# Nanobody swaps against an Alcaligenaceae DUF551 protein

The target is a DUF551 domain-containing protein from Alcaligenaceae.

Target sequence: MSNWQPVTTNPPAAGQYEARIQMSEGRFLPIMVRYWDGTKWYSRTGRRYTGFGNCGDLSQQSWRPIPTDGGA

Starting nanobody, numbered sequentially along the chain: EVQLVESGGGLVQPGGSLRLSCAASGGIDDDYIMGWFRQAPGKEREFVAAITMGTGYTAYADSVKGRFTISADNSKNTAYLQMNSLKPEDTAVYYCAKLNDGARFDWGQGTLVTVSS

The two are predicted to dock like this:
Amino acid sequence: MSNWQPVTTNPPAAGQYEARIQMSEGRFLPIMVRYWDGTKWYSRTGRRYTGFGNCGDLSQQSWRPIPTDGGA
Amino acid sequence: EVQLVESGGGLVQPGGSLRLSCAASGGIDDDYIMGWFRQAPGKEREFVAAITMGTGYTAYADSVKGRFTISADNSKNTAYLQMNSLKPEDTAVYYCAKLNDGARFDWGQGTLVTVSS
Repeated sequence: MSNWQPVTTNPPAAGQYEARIQMSEGRFLPIMVRYWDGTKWYSRTGRRYTGFGNCGDLSQQSWRPIPTDGGA
Repeated sequence: EVQLVESGGGLVQPGGSLRLSCAASGGIDDDYIMGWFRQAPGKEREFVAAITMGTGYTAYADSVKGRFTISADNSKNTAYLQMNSLKPEDTAVYYCAKLNDGARFDWGQGTLVTVSS
């Protein structure tokens, strides 16, 4: 139902995406922004390699397109 | 590496307020998550609140919604936890946490908050 995709599914293009980590069932850490370079995930600006999408329990990590038109 | 500088805490009467601060060194150019967990004697550490630095997205535990407010001063890489309407059940050691590596937290030393009449 949500537009969130697991990190095991690659984004369609390089760019910034909203990223989310699940703490437990129904509980999430605050939304982050992360950069997908076409092959790996990086910090929001793309300057630094981070663990999101690359380390930890990937089954609890997801991304979605940054909302446009009114969502900013 | 990353260091967390915590301040605030103390003894306060029920219904009172306290403000905790946590400043991070390093990791300044991008959003990252800072927040607080707390642990009362004999209980498991529980999530309290967190904020994504830079963008300002927040998350709260149900037990603190409406009473606690987390905020950020991005120029100082500092998060603040404003705790209002404090109850005796809020008594705990409050640990500042920074999300490391997207999946793990770095922890502060902890700050004791005691709510007692």

None of these binders has been made or tested, and all structures and binding effects are computed predictions.

## Step 1: D30G and A59L

The predicted outcome of D30G with A59L is a loss of binding. In the parent, here the starting design, CDR1 residue D30 hydrogen-bonds to target S43, T45 and the R44 backbone, while A59 in CDR2 rests against target P30. The variant has no reliable docked structure. Glycine removes the polar side chain and leucine may crowd the proline, so either swap could be responsible.

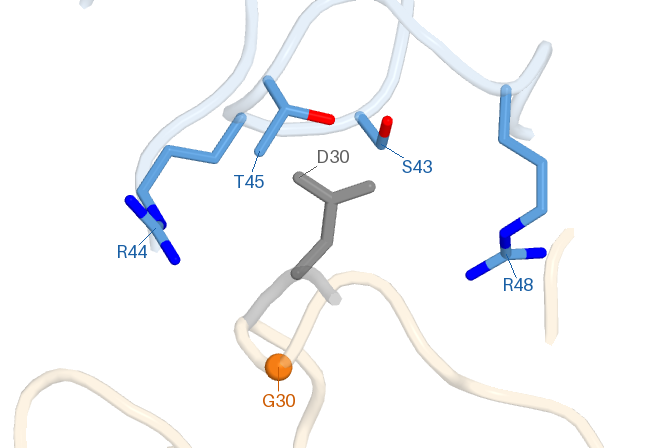
D30G near target S43, R44, T45 and R48, with the old side chain gray, the new one orange and target residues blue. Throughout, dashed lines are the polar contacts of just the one model drawn; the text follows the consensus of the predictions, so the two can differ.

## Step 2: D31N and A103V

In terms of predicted binding, D31N with A103V is an improvement over the parent. In CDR1, N31 keeps the aspartate's hydrogen bonds with the target's V33 backbone and R34, but gives up salt bridges to R34 and R44. Binder D30 also loses hold of target S43. In CDR3, A103 only grazed the target, whereas V103 sits against target C55. That nonpolar contact may outweigh the lost polar ones, though neither swap is isolated. Both carry forward.

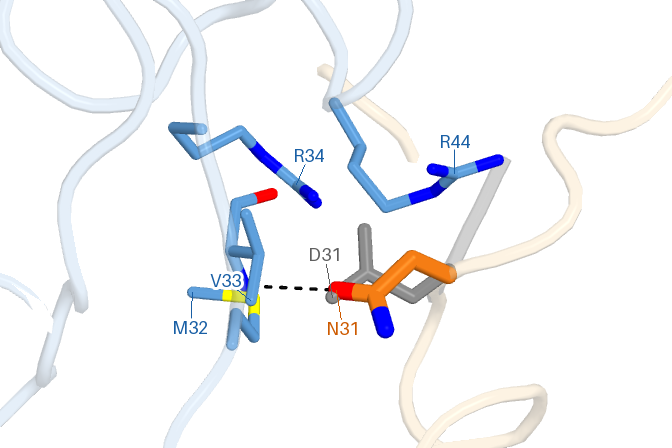
D31N beside target M32, V33, R34 and R44.

## Step 3: N31G and D101E

With N31G and D101E, engagement with the target likely fades in the prediction. G31 loses the hydrogen bonds to the target's V33–R34 strand and only brushes M32 and R34. In CDR3, E101 keeps the backbone hydrogen bond to target G51 and adds a salt bridge to R48. The new charge pair seems too little to replace the asparagine's grip.

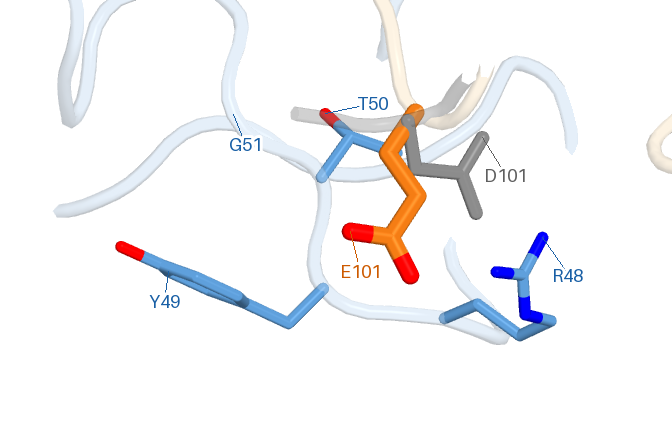
D101E beside target R48, Y49, T50 and G51.

## Step 4: Y57F and A59W

Once Y57F and A59W are made in CDR2, binding is expected to decrease sharply relative to the parent. Y57 hydrogen-bonds to target E18 and lies against target I31, and phenylalanine lacks the hydroxyl for that bond. Tryptophan adds great bulk where A59 meets target P30. Either change could explain why no convincing complex emerges.

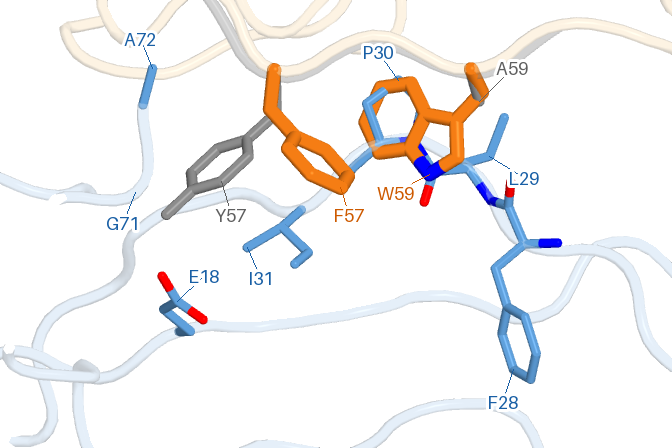
A59W and Y57F laid onto the parent's pose, near target E18, L29, P30 and I31.

## Step 5: T52I and Y57R

With T52I and Y57R, the binder is expected to bind far less tightly. T52 in CDR2 hydrogen-bonds to the backbone of target I31 and touches M32, and an isoleucine side chain cannot form that bond. Arginine could in principle pair with target E18, as the tyrosine does. The variant's placement is too uncertain to show whether it does.

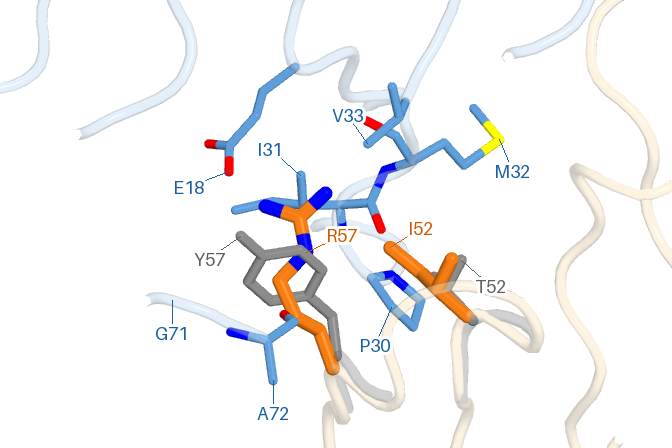
Y57R and T52I laid onto the parent's pose, near target E18, P30, I31 and M32.

## Step 6: T52H, T55I and T58I

Together, T52H, T55I and T58I appear to impair predicted binding severely, leaving no dependable pose. In the parent's CDR2, T55 only skims target I31 and V33, and T58 skims target P30. T52 has the most to lose: histidine is polar, but may be too large to preserve the bond to the target backbone. The isoleucines could also contribute.

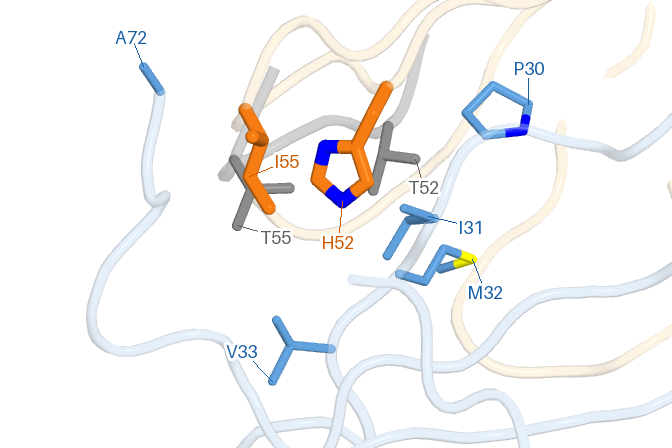
T52H and T55I near target P30, I31, M32 and V33.

## Step 7: D29E, D30P and D101E

The predicted outcome of D29E, D30P and D101E is a large loss of binding. The parent's D29 lies at the fringe of target S43 and R48, and its D30 forms a salt bridge with target R44. Both glutamates preserve charge, and E101 still allowed docking in step 3. Proline removes a charge and constrains CDR1, making it the likeliest reason that this variant cannot be placed with confidence.

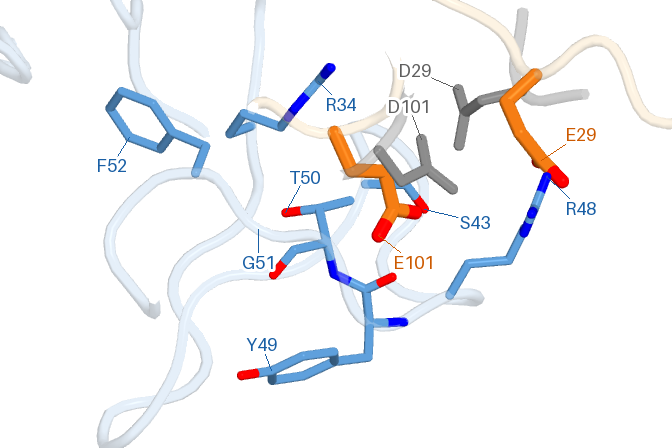
D101E and D29E laid onto the parent's pose, near target R34, S43, R48 and G51.

## Step 8: D30E and I33T

In terms of predicted binding, D30E with I33T falls far behind the parent, and no clear binding mode remains. Binder I33, in CDR1, nestles against target L29, P30 and M32. The smaller, polar threonine probably suits this hydrophobic patch poorly. E30 retains the charge that pairs with target R44, although its extra length may also matter.

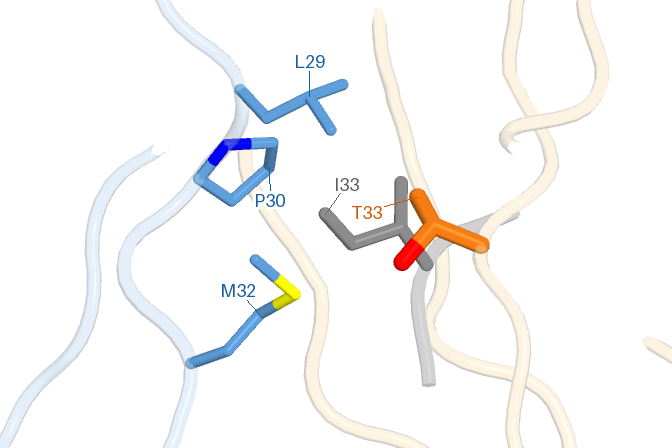
I33T against target L29, P30 and M32.

## Step 9: I28T, D29V and Y57R

With I28T, D29V and Y57R, predicted engagement with the target fades sharply. The parent's I28 and D29 make only glancing contact near target R48, while Y57 holds target E18 and I31. Removing an acid near the target's arginines might hurt, but the variant has no trustworthy pose, and the contacts do not identify a cause.

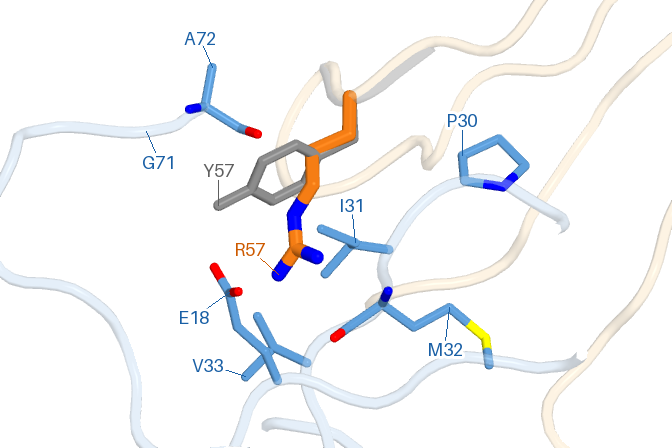
Y57R laid onto the parent's pose, near target E18, P30 and I31.

## Step 10: G56K, Y57V and V103T

Once G56K, Y57V and V103T are made, binding is expected to decrease. Binder position 56, in CDR2, has no lasting target contact as glycine or lysine. V57 touches target P30 but loses the tyrosine's hold on E18 and I31, and T103 only grazes the surface around target C55. Binder D29 gains a salt bridge to target R34, apparently not enough to offset those losses.

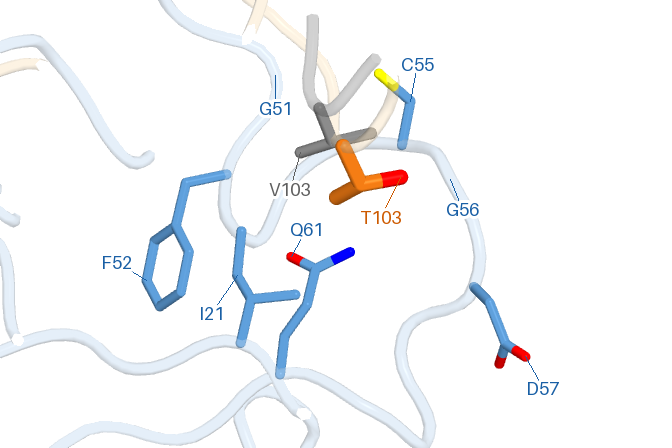
V103T near target I21, C55, G56 and Q61.

## Step 11: D30L, I33A and Y57P

With D30L, I33A and Y57P, the binder is expected to bind much less tightly. Leucine cannot form a salt bridge with target R44, alanine offers little to the target's L29, P30 and M32 patch, and proline cannot hydrogen-bond to target E18. Any of these could account for the lack of a credible complex.

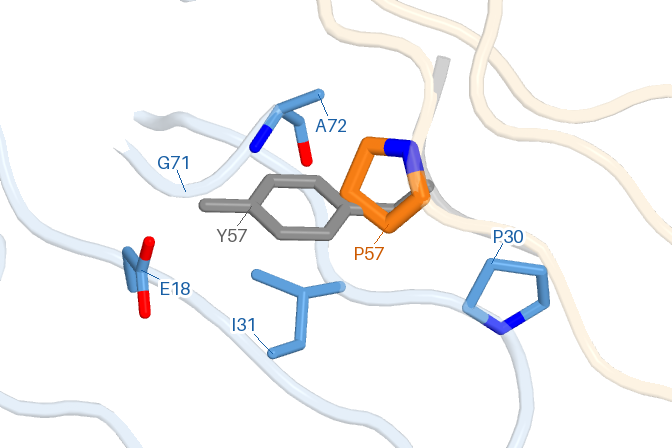
Y57P laid onto the parent's pose, near target E18, P30 and I31.

## Step 12: R104S

R104S appears to impair predicted binding. Neither arginine nor serine at this CDR3 position makes a persistent contact with the target, so the contacts do not explain the loss.

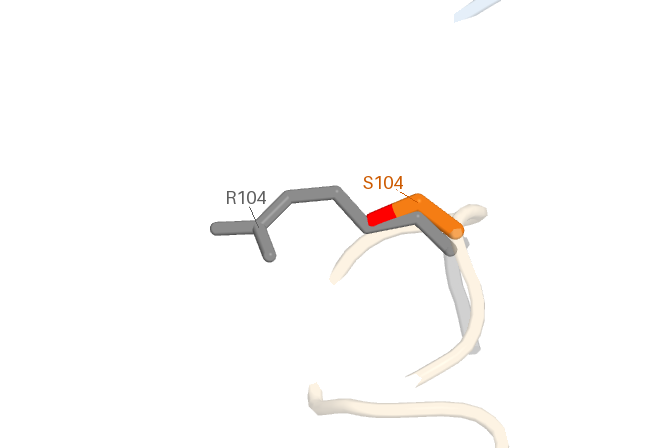
R104S, with no target residue close enough to be drawn.

## Step 13: N31L and L99I

The predicted outcome of N31L with L99I is a large loss of binding, with the docking left uncertain. Leucine is close to asparagine in size but lacks the amide that hydrogen-bonds to the target's V33 backbone. L99 in CDR3 only lightly meets target I21 and L29. As in step 3, losing the polar side chain at binder position 31 is a plausible cause, though the branching of I99 could matter too.

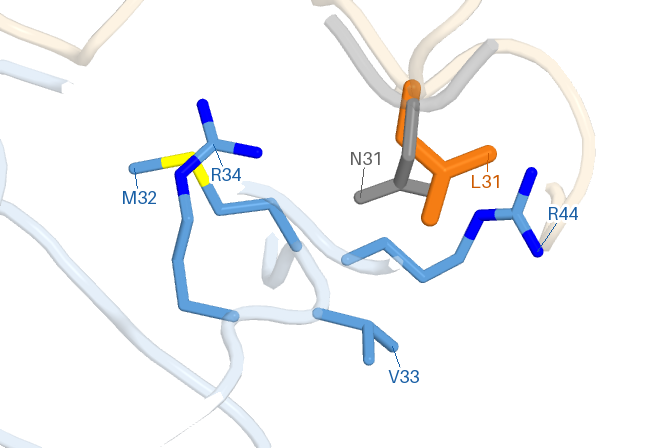
N31L near target M32, V33, R34 and R44.

## Step 14: D30W and T52F

In terms of predicted binding, D30W with T52F is a major setback from the parent. Large aromatic rings replace the acid that pairs with target R44 and the hydroxyl that bonds to the target's I31 backbone. The variant finds no well-defined pose, plausibly through both crowding and lost polar contacts.

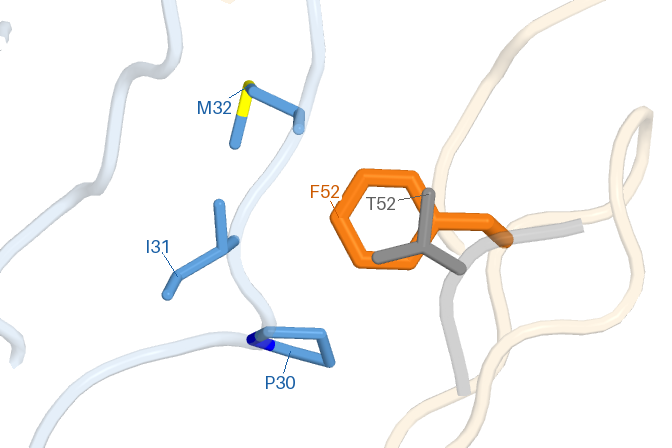
T52F near target P30, I31 and M32.

## Step 15: Y57R, D101T and R104S

With Y57R, D101T and R104S, engagement with the target likely intensifies in the prediction. R57 turns the tyrosine's hydrogen bond to target E18 into a salt bridge and still lies along target I31, although it approaches the like-charged target R64. T101 loses the backbone hydrogen bond to target G51 and only brushes G51 and C55. S104 stays clear of the target.

The salt bridge may help, but Y57R was also present in the predicted losses of steps 5 and 9, and R104S lost ground alone. The gain therefore belongs to the combination, and all three swaps carry forward.

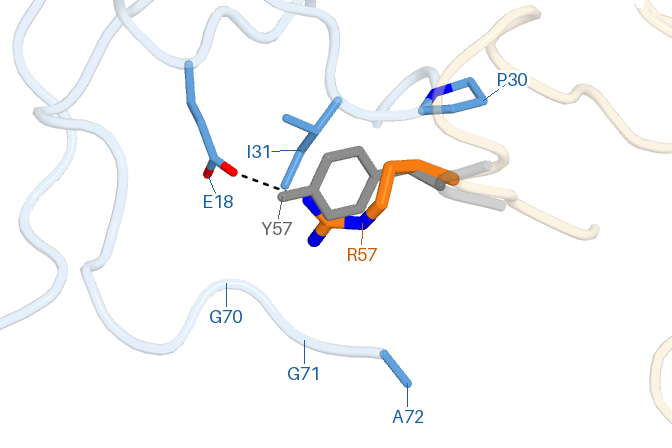
Y57R beside target E18, P30 and I31.

## Step 16: G102Q

Once G102Q is made, binding is expected to increase greatly relative to the parent. G102 had no regular target contact, and Q102 only skims target C55 and G56. The larger changes lie nearby in CDR3: T101 settles against target T50 and V103 regains close contact with C55, while L99 leaves target M32. Replacing a flexible glycine may favor a loop shape that seats its neighbors better. The swap carries forward.

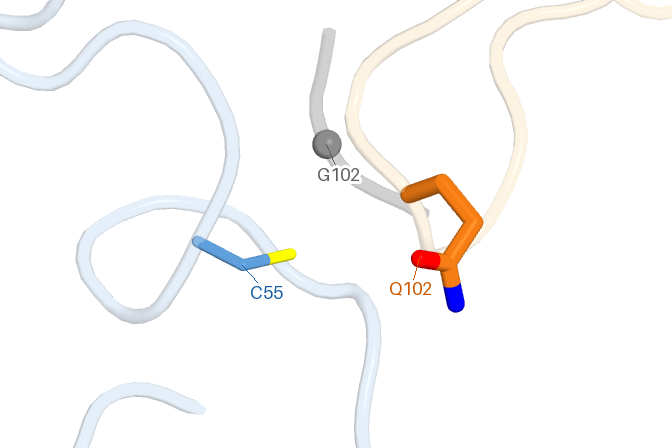
G102Q near target C55, with the old binder laid onto the new pose.

## Step 17: N31Y, A50V and F105Y

Together, N31Y, A50V and F105Y appear to impair predicted binding severely. Tyrosine replaces the compact amide that hydrogen-bonds to the target's V33–R34 strand. Valine adds bulk where A50, in CDR2, meets target P30, and Y105 adds a hydroxyl where F105, in CDR3, meets target L29. No reliable pose remains to separate these effects.

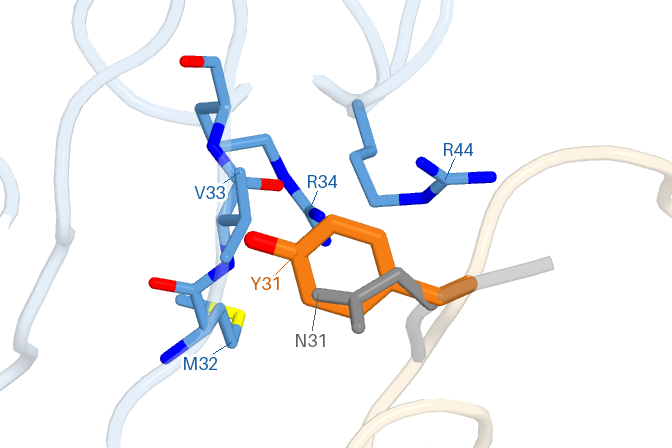
N31Y laid onto the parent's pose, near target M32, V33, R34 and R44.

## The final design

The best design comes from step 16 and carries D31N, Y57R, D101T, G102Q, A103V and R104S. It is predicted to bind far better than the start, with a confidently modelled interface.

Final sequence: EVQLVESGGGLVQPGGSLRLSCAASGGIDDNYIMGWFRQAPGKEREFVAAITMGTGRTAYADSVKGRFTISADNSKNTAYLQMNSLKPEDTAVYYCAKLNTQVSFDWGQGTLVTVSS

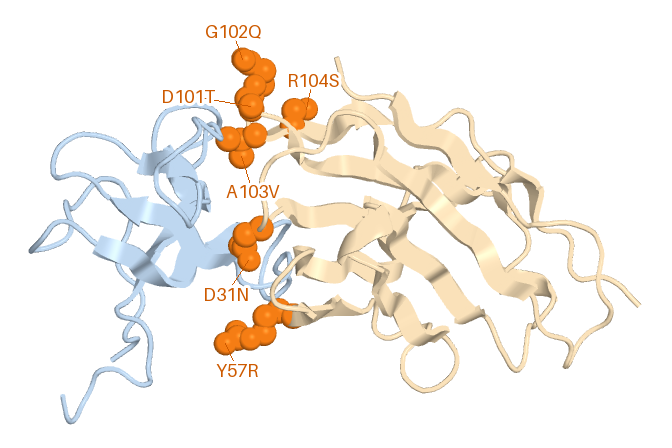
The final complex, with the target pale blue, the binder pale orange and the side chains that differ from the start as orange spheres.

## What this target wants from a binder

The predictions favor nonpolar cover over the target's stretch from M23 to M32. Binder I33 spans target L29, P30 and M32, F105 meets L29, and framework F47 meets M23. Small alanines at binder positions 50 and 59 fit against target P30.

Along the target's I31–R34 strand, they favor compact hydrogen-bonding side chains, as in binder T52 and N31. Binder acids D29 and D30 pair with target R34 and R44, and I28 rests against target R48. Binder position 57 seems to need a long side chain that covers target I31 and offers a polar tip to E18: tyrosine, or arginine in a suitable background.

In CDR3, the modelled fit has L99 against target I21, T101 against Y49 and T50, and V103 against G51 and C55. Glutamine over glycine at binder position 102 is the only gain traced to a single swap, and it probably acts through loop shape.

The predictions argue against enlarging binder A50 or A59, shrinking I33, replacing D30 or T52, or putting glycine or a bulky hydrophobic residue at position 31. These cautions rest on combined swaps, so each is an inference. An extra salt bridge does not guarantee a predicted gain, as steps 3 and 10 show when hydrogen bonds and close nonpolar contacts are lost alongside it.